# The Spirosoma heavy-metal resistance protein: a helical face seen by a two-helix grip

Let me start with an arginine. It sits on a helix of our target, a heavy-metal resistance protein from Spirosoma, and it holds out a positive charge that any binder landing here has to answer. Around it lie small alanines, a few leucines, and a run of polar and basic side chains. Here is the target, and here is the small helical protein we begin with.

Target sequence: MTINRIYMFLLAGLTLLACQSKPSADHTAHTHADESGTTDPRPAVGALEQQILARHDSVMGAMDELMKLKKQVAQRQTELSQQPASARLDGQKQEARRVADGLEQADRAMADWMNGYNGDTLSTLTEKQALLYLTDQQRRVNAMTGQLRQGIIQARTYLR

Starting binder: NDLVDFLVDALEELEEFDKPSPELRAKVEDFKRRAEAGELTEDQTLAEFVALNLAIQREAEAQ

Predicted starting complex, target first:
């Protein structure tokens, strides 16, 4: 439940920033090349896989901004470390750390999905098994997308 | 039914954002009814699941 709520909220709010401006042709071309001019024997599996890969591809465009935000937050943390200790400063440091951790979490979520997704697995599965595998992968890529978008939004807000 | 439960959960998440369209809601409810009544073959269930899953994702992305 909680993961689904974060996923749907963040997807709705974040698609305006990155995904809508990027026509995704890269994974469509890969699908056609894989078929080699023959009819796809499992078109339902192919359709779901293409949606998942297109989603992943659309979030790769946000990686440059993620890296910029990580550097800017790290700079802010350095600036805070140069001030005299106080309870107010401790609160500011905790906020900066929370934002930095969110950006690191987004980085790890991307790497984890890339390491865990195996398209070759689909050819070894029955159609029902392949759809269940892809449904699990859909949940994972959408959660990763949500973590990426949330980390970016929180860092933008923090740095303003 | 795992597939039905997945679609219902995804639809309910859309309701928090003043979605889904009435047409998509009706299609998911009809799919649930037919699946629970045993009116669908396994192949029909899988095909309709994928179509509805993709429609839900498209509406989630529209806003």
């Amino acid at each position: 439940m909680t993961i689904n709520r974060i996923y749907m909220f963040l997807l709705a709010g974040l698609t305006l920033l990155a995904c809508q401006s990027k026509p995704s042709a890269d994974h469509t071309a890969h699908t056609h090349a894989d078929e080699s001019g023959t009819t796809d024997p499992r078109p339902a599996v192919g359709a779901l896989e293409q949606q998942i890969l297109a989603r992943h591809d659309s979030v790769m465009g946000a990686m440059d901004e993620l890296m910029k935000l990580k550097k800017q937050v790290a700079q802010r943390q350095t600036e805070l470390s140069q001030q005299p200790a106080s309870a107010r400063l401790d609160g500011q440091k905790q906020e900066a750390r929370r934002v930095a951790d969110g950006l690191e979490q987004a980085d790890r979520a991307m790497a984890d999905w890339m390491n865990g997704y195996n398209g070759d697995t689909l050819s070894t599965l029955t159609e029902k098994q392949a759809l269940l595998y892809l449904t699990d992968q859909q949940r994972r890529v959408n959660a990763m997308t949500g973590q990426l978008r949330q980390g970016i939004i929180q860092a933008r807000t923090y740095l303003r | 039914n795992d597939l039905v439960d997945f679609l219902v959960d995804a639809l309910e998440e859309l309701e928090e954002f003043d979605k889904p369209s009435p047409e998509l809601r009706a299609k998911v409810e009809d799919f649930k009814r037919r699946a629970e009544a045993g009116e669908l073959t396994e192949d029909q269930t899988l095909a309709e699941f994928v179509a509805l899953n993709l429609a839900i994702q498209r509406e989630a992305e529209a806003q």

The arginine is the target's Arg55. In the starting model, the binder answers it with Glu61, near the end of its helix 3. Helix 1 lies alongside and also faces the target. One caution for the whole talk: the poses and the outcomes are all computed by structure prediction, and no experiment has confirmed any of them.

## The end of helix 3, near Arg55

The first mutant is A60L/A62Y. In the parent, the binder's Ala60 packs against the target's Met8, while Ala62 has no steady partner. The mutant's predicted affinity for the target is about maintained, so the parent stays. Leu60 now only grazes the target's Arg55 and Asn142, and Tyr62 still finds nothing. Extra bulk probably counts for little when it gains no firm contact.

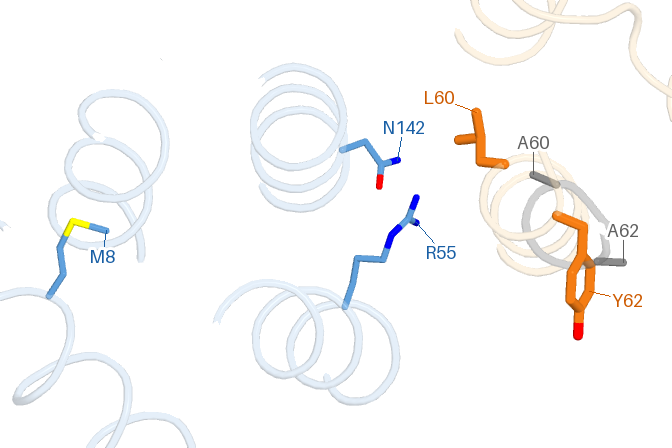
A60L and A62Y near the target's Met8, Arg55 and Asn142, with the old side chains in gray, the new ones in orange and the target's residues in blue. The close-ups each come from a single predicted structure, whose polar contacts are dashed; the discussion ignores those that don't recur across predictions.

Next comes E61Y/Q63V. Glu61 packs on the target's Arg55 and forms a salt bridge with it; Gln63, in the tail, just brushes the target's Ala12. With E61Y/Q63V, predicted binding comes out weaker than for the parent, which we keep. The model can't place this mutant reliably, so there are no new contacts to read. A likely reason is that tyrosine has no negative charge to offer Arg55.

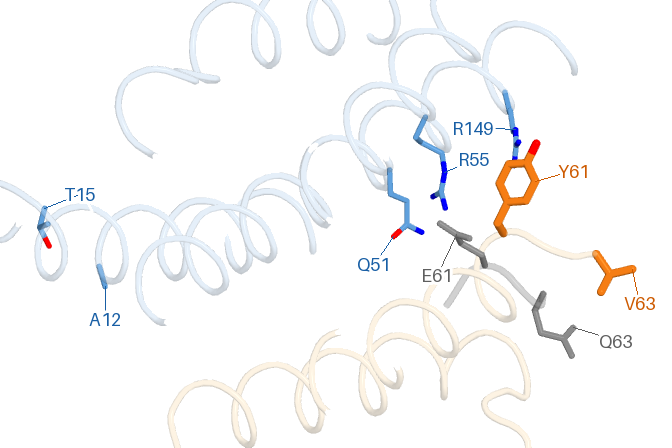
E61Y and Q63V, with the target's Ala12, Gln51 and Arg55 among the residues drawn.

Now D9H/F49Q. Asp9, on helix 1, has no steady contact, and Phe49, on helix 3, lightly touches the target's Thr135. The mutant should bind the target less tightly than the parent, by prediction, and neither mutation is carried forward. Again the placement isn't trustworthy, and the parent's sparse contacts at these two positions don't explain the drop.

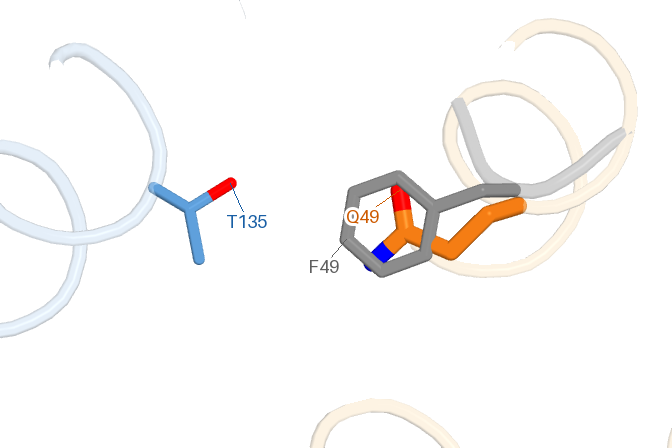
F49Q, laid onto the earlier design's pose, beside the target's Thr135.

## Leu46 and Leu54, midway along helix 3

Here the mutant is L46V/L54F. Leu46 packs on the target's Lys128 and Leu131, and Leu54 packs on the target's Gln51. I'd call L46V/L54F a loser for binding the target, as far as the prediction goes, and the parent stands. No reliable pose comes back. Valine is smaller than leucine and may cover less of the Lys128 and Leu131 surface, but the two mutations can't be separated.

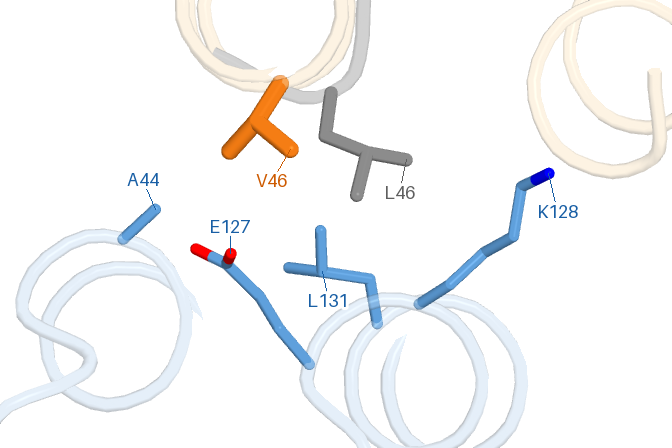
L46V, with the target's Ala44, Glu127, Lys128 and Leu131.

## Glu61 and Phe17, on either side of Arg55

We return to Glu61 with E13A/E61I. Glu13, on helix 1, packs on the target's Asn4, and Glu61 still holds its salt bridge with Arg55. The mutant's affinity for the target is predicted to decrease, so the parent is unchanged. The new pose is too uncertain to interpret. Isoleucine, like tyrosine before it, can't pair with Arg55's charge, which may be part of the cost.

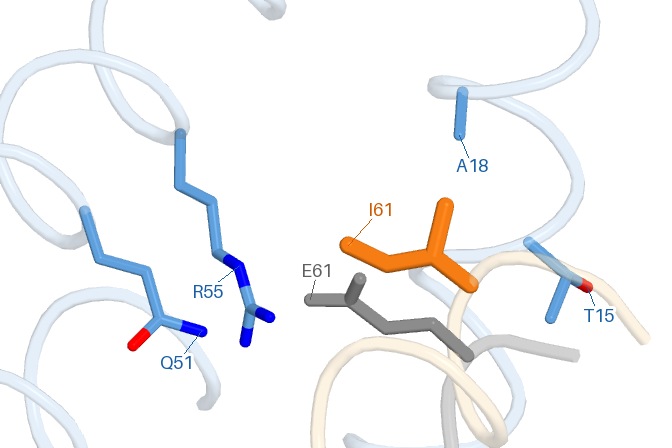
E61I, with the target's Thr15, Ala18, Gln51 and Arg55.

The following mutant is F17I/A60Y. Phe17, on helix 1, packs on the target's Met8 and Phe9, and Ala60 packs on Met8. With F17I/A60Y, predicted binding comes out about equal to the parent's, and the parent remains. The pose shifts: Ile17 loses steady contact, while Tyr60 packs on the target's Asn142. Perhaps the contacts with Met8 and Phe9 were contributing little.

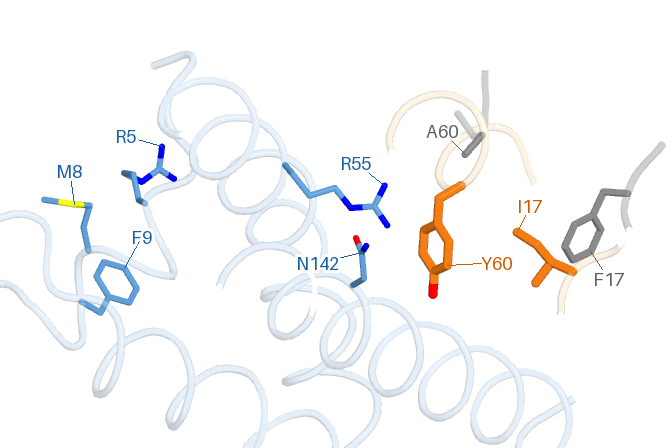
F17I and A60Y, with the target's Met8, Phe9, Arg55 and Asn142 among the residues drawn.

Then D9N/E61L. Asp9 has no steady target contact, and Glu61 is the partner of Arg55. The mutant should, on the model's evidence, bind the target less tightly than the parent, which we keep. There is no dependable placement. Leucine is another uncharged replacement, so the missing salt bridge is again a reasonable suspect.

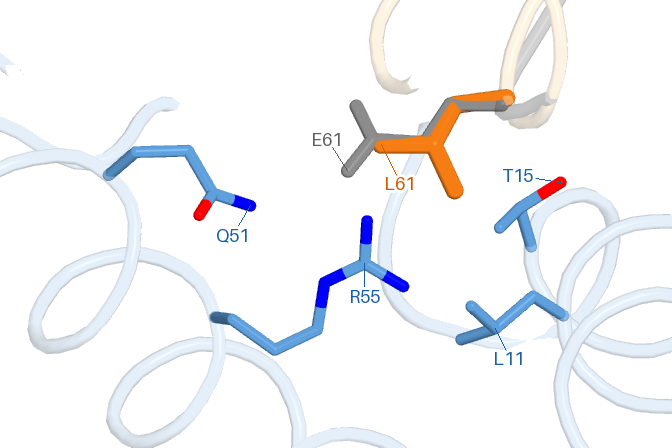
E61L, laid onto the earlier design's pose, with the target's Leu11, Thr15, Gln51 and Arg55.

F17R/E61A changes both positions at once. Phe17 packs on the target's Met8 and Phe9; Glu61 packs on Arg55 and pairs with its charge. I'd call F17R/E61A a predicted loser for binding the target, and the parent stays. The pose can't be trusted in detail. On charge alone, the binder gives up an acid and adds a base near a basic target residue, which probably doesn't help.

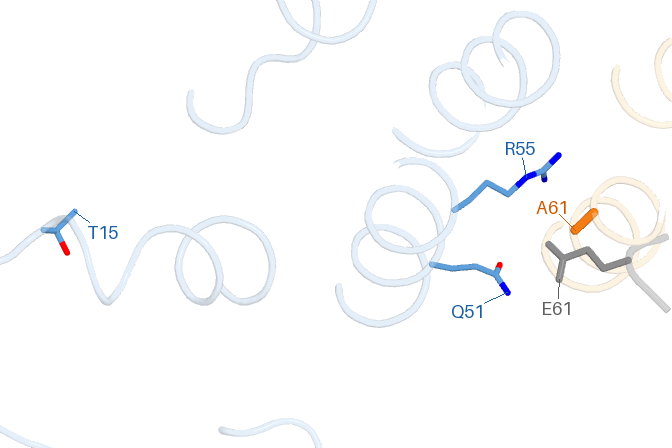
E61A, with the target's Thr15, Gln51 and Arg55.

Next is F17Y/T45L. Phe17 still packs on the target's Met8 and Phe9, and Thr45, on helix 3, has no steady contact. The mutant's affinity for the target is predicted to increase by a large margin, so both mutations are carried forward and this becomes the parent.

The binder shifts. Tyr17 now packs on the target's Arg55, Asn142 and Thr145, while Leu45 still touches nothing steadily. Elsewhere on helix 1, Phe6 trades the target's Arg139 for Leu132, Glu13 packs on Arg139, and Asp18 takes up a salt bridge with Arg55. Glu61 no longer packs there, and Gln57 loses Gln138. The likely gain is the new placement as a whole, with Arg55's charge now answered from helix 1. The pair doesn't tell us which mutation matters.

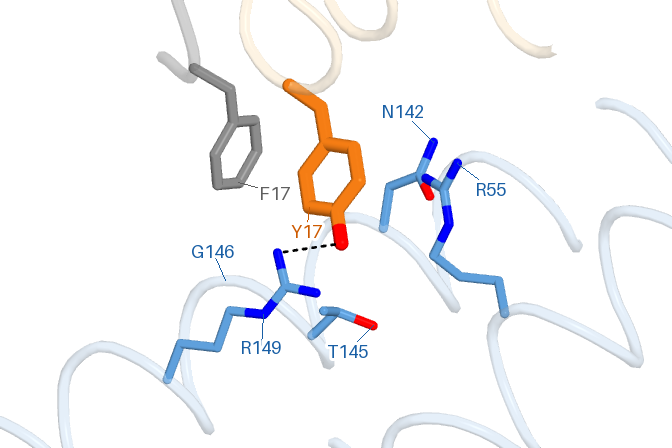
F17Y, with the old binder laid onto the new pose, beside the target's Arg55, Asn142, Thr145, Gly146 and Arg149.

## Helix 3 between Thr135 and Gln51

On this new parent we try F49E/L54H. Phe49 packs on the target's Thr135, and Leu54 packs on the target's Ala47 and Gln51. With F49E/L54H, predicted binding comes out far weaker than for the parent, and neither mutation is kept. The pose is a different one: Glu49 forms a salt bridge with the target's Arg156, and His54 has no steady contact. Replacing two hydrophobic side chains with polar ones probably undoes the original packing.

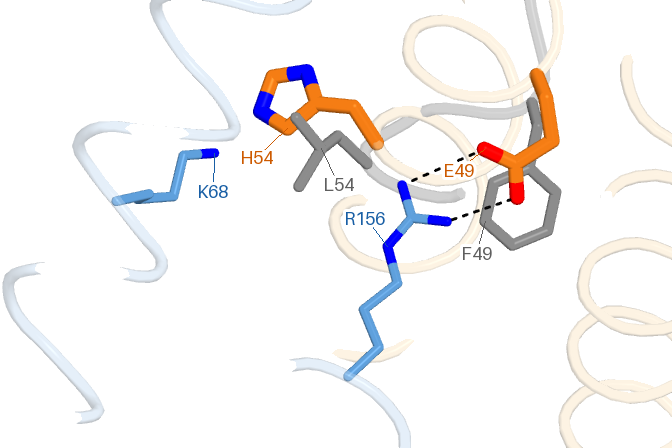
F49E and L54H, with the old binder laid onto the new pose, and the target's Lys68 and Arg156.

Now D2L/Q57M. Asp2, at the start of helix 1, has no steady partner. Gln57 hydrogen-bonds to the target's Gln51 and Arg55 and packs on Gln51. The mutant should bind the target about as well as the parent, by prediction, so the parent stays. The pose shifts a little. Leu2 packs on the target's Leu132, and Met57 packs on the target's Gln51, Ile52, Arg55 and Gln138. Wider hydrophobic contact may simply offset the lost hydrogen bonds.

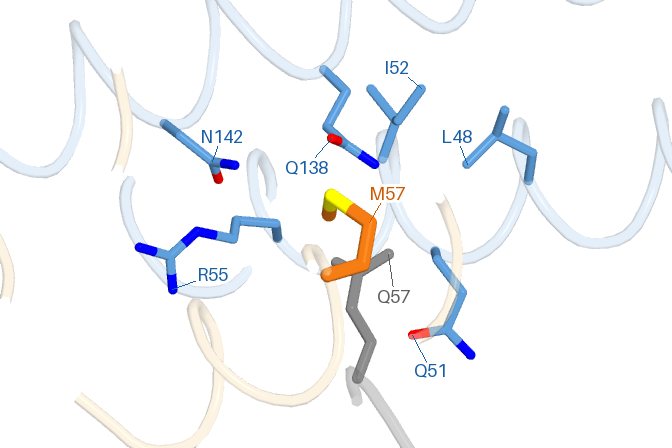
Q57M, with the target's Gln51, Ile52, Arg55 and Gln138 among the residues drawn.

## Helix 1 over Leu132 to Arg139, and its helix 3 neighbors

The mutant here is F6Y/Y17F. Phe6 packs on the target's Leu132, Thr135 and Asp136; Tyr17 packs on Arg55, Asn142 and Thr145. I'd call F6Y/Y17F a winner for binding the target, in the model's view, and it becomes the parent. Position 17 is phenylalanine again, now in the shifted pose.

Tyr6 keeps Leu132 and Thr135, and its side chain hydrogen-bonds to the backbone of Asp136. Phe17 keeps all three of Tyr17's neighbors, while Glu13 loses its packing on Arg139. The hydroxyl group seems useful at position 6 and dispensable at 17, though the two changes arrive together.

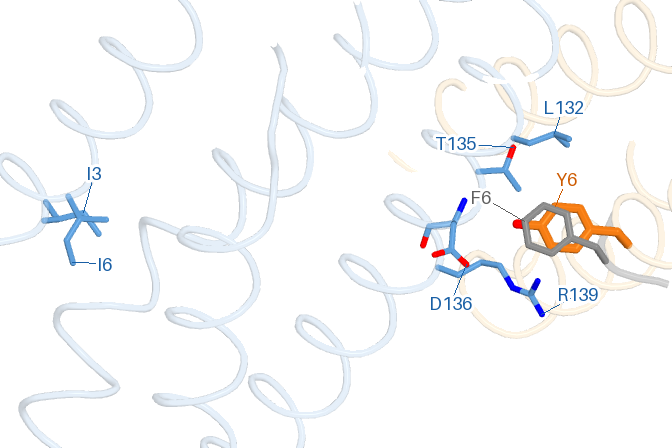
F6Y, with the target's Leu132, Thr135, Asp136 and Arg139 among the residues drawn.

Back on helix 3, N53R/L54N. Asn53 hydrogen-bonds to the target's Gln138, and Leu54 packs on the target's Ala47, Leu48 and Gln51. The mutant's affinity for the target is predicted to decrease sharply, and the parent is retained. No pose is firm enough to describe. Asparagine is a poor hydrophobic substitute for leucine, which plausibly accounts for some of the loss.

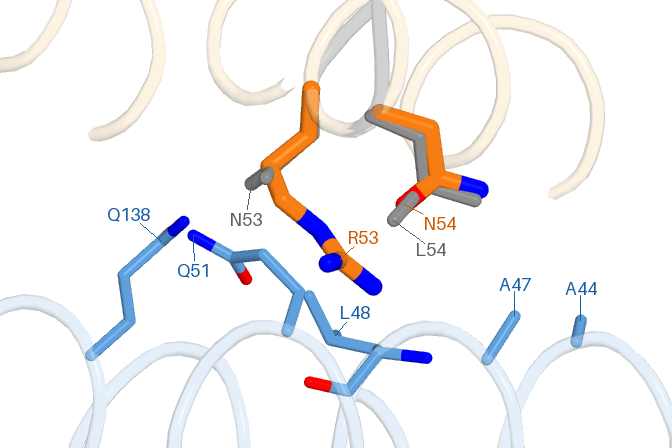
N53R and L54N, laid onto the earlier design's pose, with the target's Ala44, Ala47, Leu48, Gln51 and Gln138.

A10F/Q57M brings methionine back to position 57. Ala10 only skims the target's Thr135 and Arg139, and Gln57 hydrogen-bonds to and packs on Gln51. With A10F/Q57M, binding is predicted to come out stronger than for the parent, so both mutations are carried forward.

Phe10 packs on the target's Thr135, Gln138 and Arg139; Met57 packs on Gln51, Arg55 and Gln138. Tyr6 now hydrogen-bonds to Arg139 instead of the backbone of Asp136, and Arg58 gains a hydrogen bond to Gln51. Leu14 loses Gln138, and Phe17 loses Arg55. The larger aromatic side chain at position 10 probably helps by covering more surface, but Q57M shares the credit.

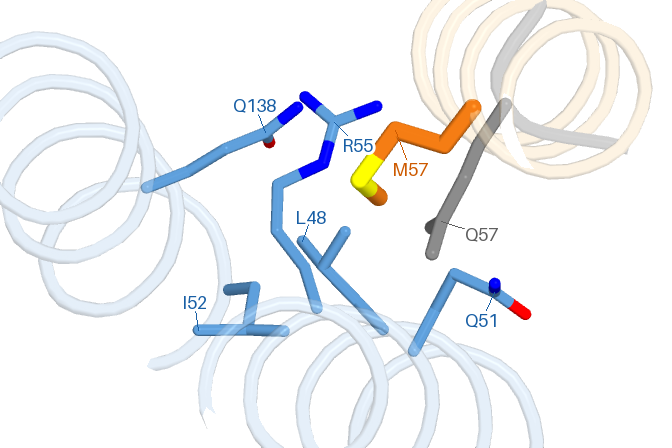
Q57M, with the target's Leu48, Gln51, Ile52, Arg55 and Gln138.

## Across both helices, from Lys128 to Arg55

F10L/E42S tests one residue on each helix. Phe10 packs on the target's Thr135, Gln138 and Arg139, while Glu42 packs on the target's Lys128 and forms a salt bridge with it. The mutant should bind the target far less tightly than the parent, by prediction, and the parent stays. The placement is unreliable. Serine carries no charge to pair with Lys128, a likely part of the problem.

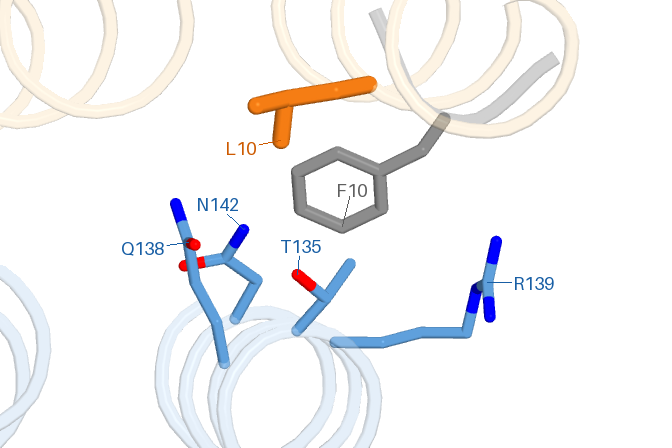
F10L, laid onto the earlier design's pose, with the target's Thr135, Gln138, Arg139 and Asn142.

Then D18Q/L46W. Asp18 holds the salt bridge with the target's Arg55, and Leu46 packs on the target's Lys128. I'd call D18Q/L46W a predicted loser for binding the target, so the parent is unchanged. Gln18 hardly reaches Arg55. Trp46 spreads over the target's Lys128, Leu131 and Leu132, and Asp43 gains a salt bridge with Lys128. Against that, Leu3 loses Leu132, and the hydrogen bonds from Tyr6 to Arg139 and Arg58 to Gln51 disappear. Added bulk at position 46 apparently doesn't repay those losses.

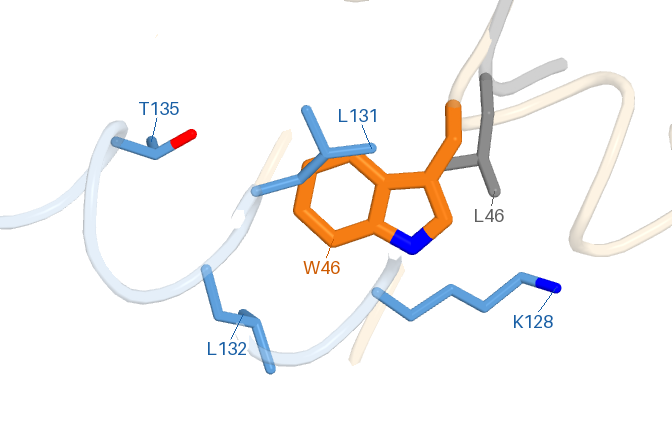
L46W, with the target's Lys128, Leu131, Leu132 and Thr135.

F10L returns with a different companion in F10L/D18E. Phe10 has its three neighbors, Thr135, Gln138 and Arg139, and Asp18 has its salt bridge with Arg55. The mutant's affinity for the target is predicted to fall steeply, and neither mutation is kept.

Leu10 touches the same three target residues, but Glu18 has no steady contact. Tyr6 loses its hydrogen bond to Arg139, and Phe17 loses Asn142 and Thr145. Glu13, Phe49 and Val50 pick up packing on Arg139, Leu131 and Ala44. The lost salt bridge is a plausible cost: glutamate has the right charge, but its longer side chain doesn't pair here.

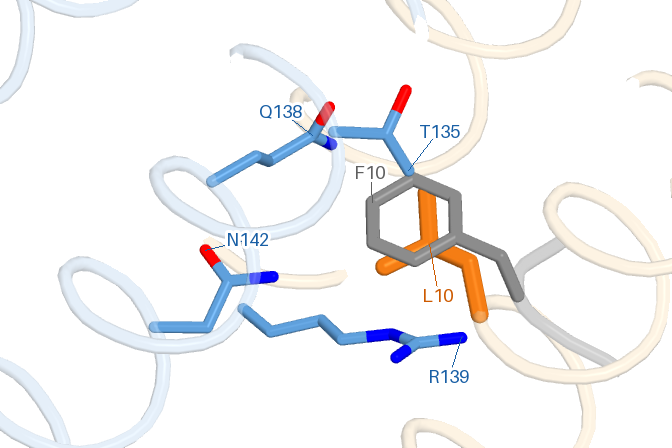
F10L, with the target's Thr135, Gln138, Arg139 and Asn142.

Next, Y6H/N53Q. Tyr6 packs on the target's Leu132 and Thr135 and hydrogen-bonds to Arg139; Asn53 hydrogen-bonds to Gln138. With Y6H/N53Q, predicted binding comes out far weaker than for the parent, which we keep. His6 only brushes its old neighbors. Gln53 packs on the target's Leu48 instead of bonding to Gln138, and Arg58 loses its bond to Gln51. Histidine's smaller ring probably covers this patch less well.

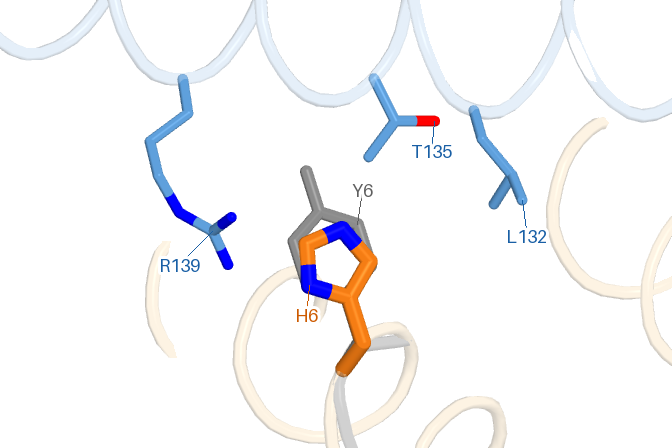
Y6H, with the old binder laid onto the new pose, beside the target's Leu132, Thr135 and Arg139.

And K32I/F49Y. Lys32, on helix 2, has no steady target contact; Phe49 packs on the target's Thr135. The mutant should bind the target much less tightly than the parent, according to the model, and the parent stands.

Ile32 still touches nothing steadily. Tyr49 keeps Thr135 and adds a hydrogen bond to Gln138, but the pose shifts. Asp43 pairs with Lys128 and Leu46 packs on Leu132, while Leu3 loses Leu132 and Tyr6 loses both Leu132 and Thr135. The new hydrogen bond probably doesn't make up for the packing lost on helix 1.

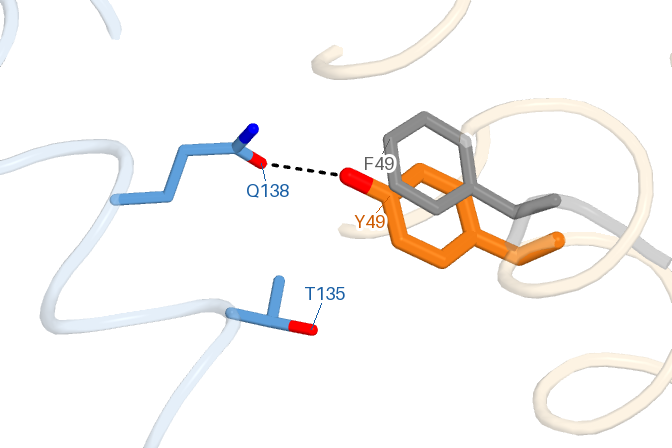
F49Y, with the old binder laid onto the new pose, beside the target's Thr135 and Gln138.

## The whole interface

That leaves the A10F/Q57M mutant as the best design, predicted to bind far more strongly than the starting one. It differs from the start by F6Y, A10F, T45L and Q57M.

Final binder: NDLVDYLVDFLEELEEFDKPSPELRAKVEDFKRRAEAGELTEDQLLAEFVALNLAIMREAEAQ

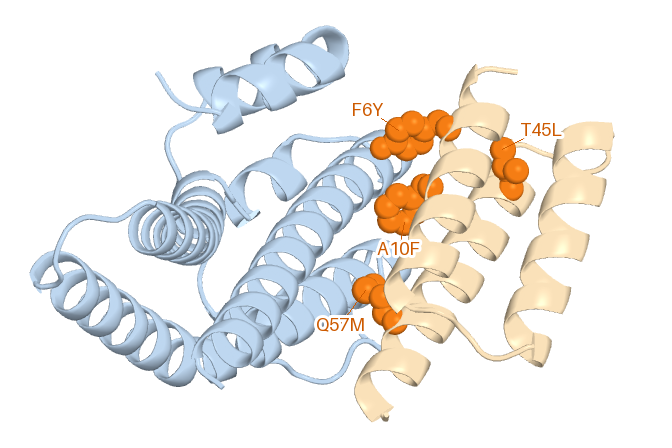
The whole final complex, with the target in pale blue, the binder in pale orange, and the side chains that differ from the start as orange spheres.

## What this target wants from a binder

The predictions favor two helices that share the work. On helix 1, they favor aromatic side chains at 6, 10 and 17. Tyr6 covers the target's Leu132 and Thr135 and can hydrogen-bond nearby; Phe10 covers Thr135, Gln138 and Arg139; Phe17 sits on Asn142 and Thr145. Leucine at 10 does badly with two different partners, even when it keeps the same neighbors.

The target's basic residues call for acids. Asp18 pairs with Arg55, Glu13 with Arg139, and Glu42 with Lys128. At 18, neither glutamine nor the longer glutamate keeps the pairing. In the starting pose, Glu61 serves Arg55, and all four uncharged replacements there come out weaker, though each has a companion mutation.

On helix 3, the predictions favor hydrophobic residues of the right size: Leu46 by Lys128, Phe49 by Thr135, Val50 by Leu131, Leu54 by Ala47, Leu48 and Gln51. Met57 suits the stretch from Gln51 to Gln138, although it is neutral in one pairing and part of a gain in another. Asn53 is best left to hydrogen-bond with Gln138, and Arg58 with Gln51.

What to avoid is polar side chains at 49 and 54, removing the acids that face Arg55 and Lys128, and assuming that a bigger side chain or one more hydrogen bond must help. Trp46 and Tyr49 both gain contacts, yet their mutants are predicted to bind less well. Most of these mutations were tested in pairs, so treat each single-residue lesson as a strong hint, and the whole pattern as a prediction awaiting experiment.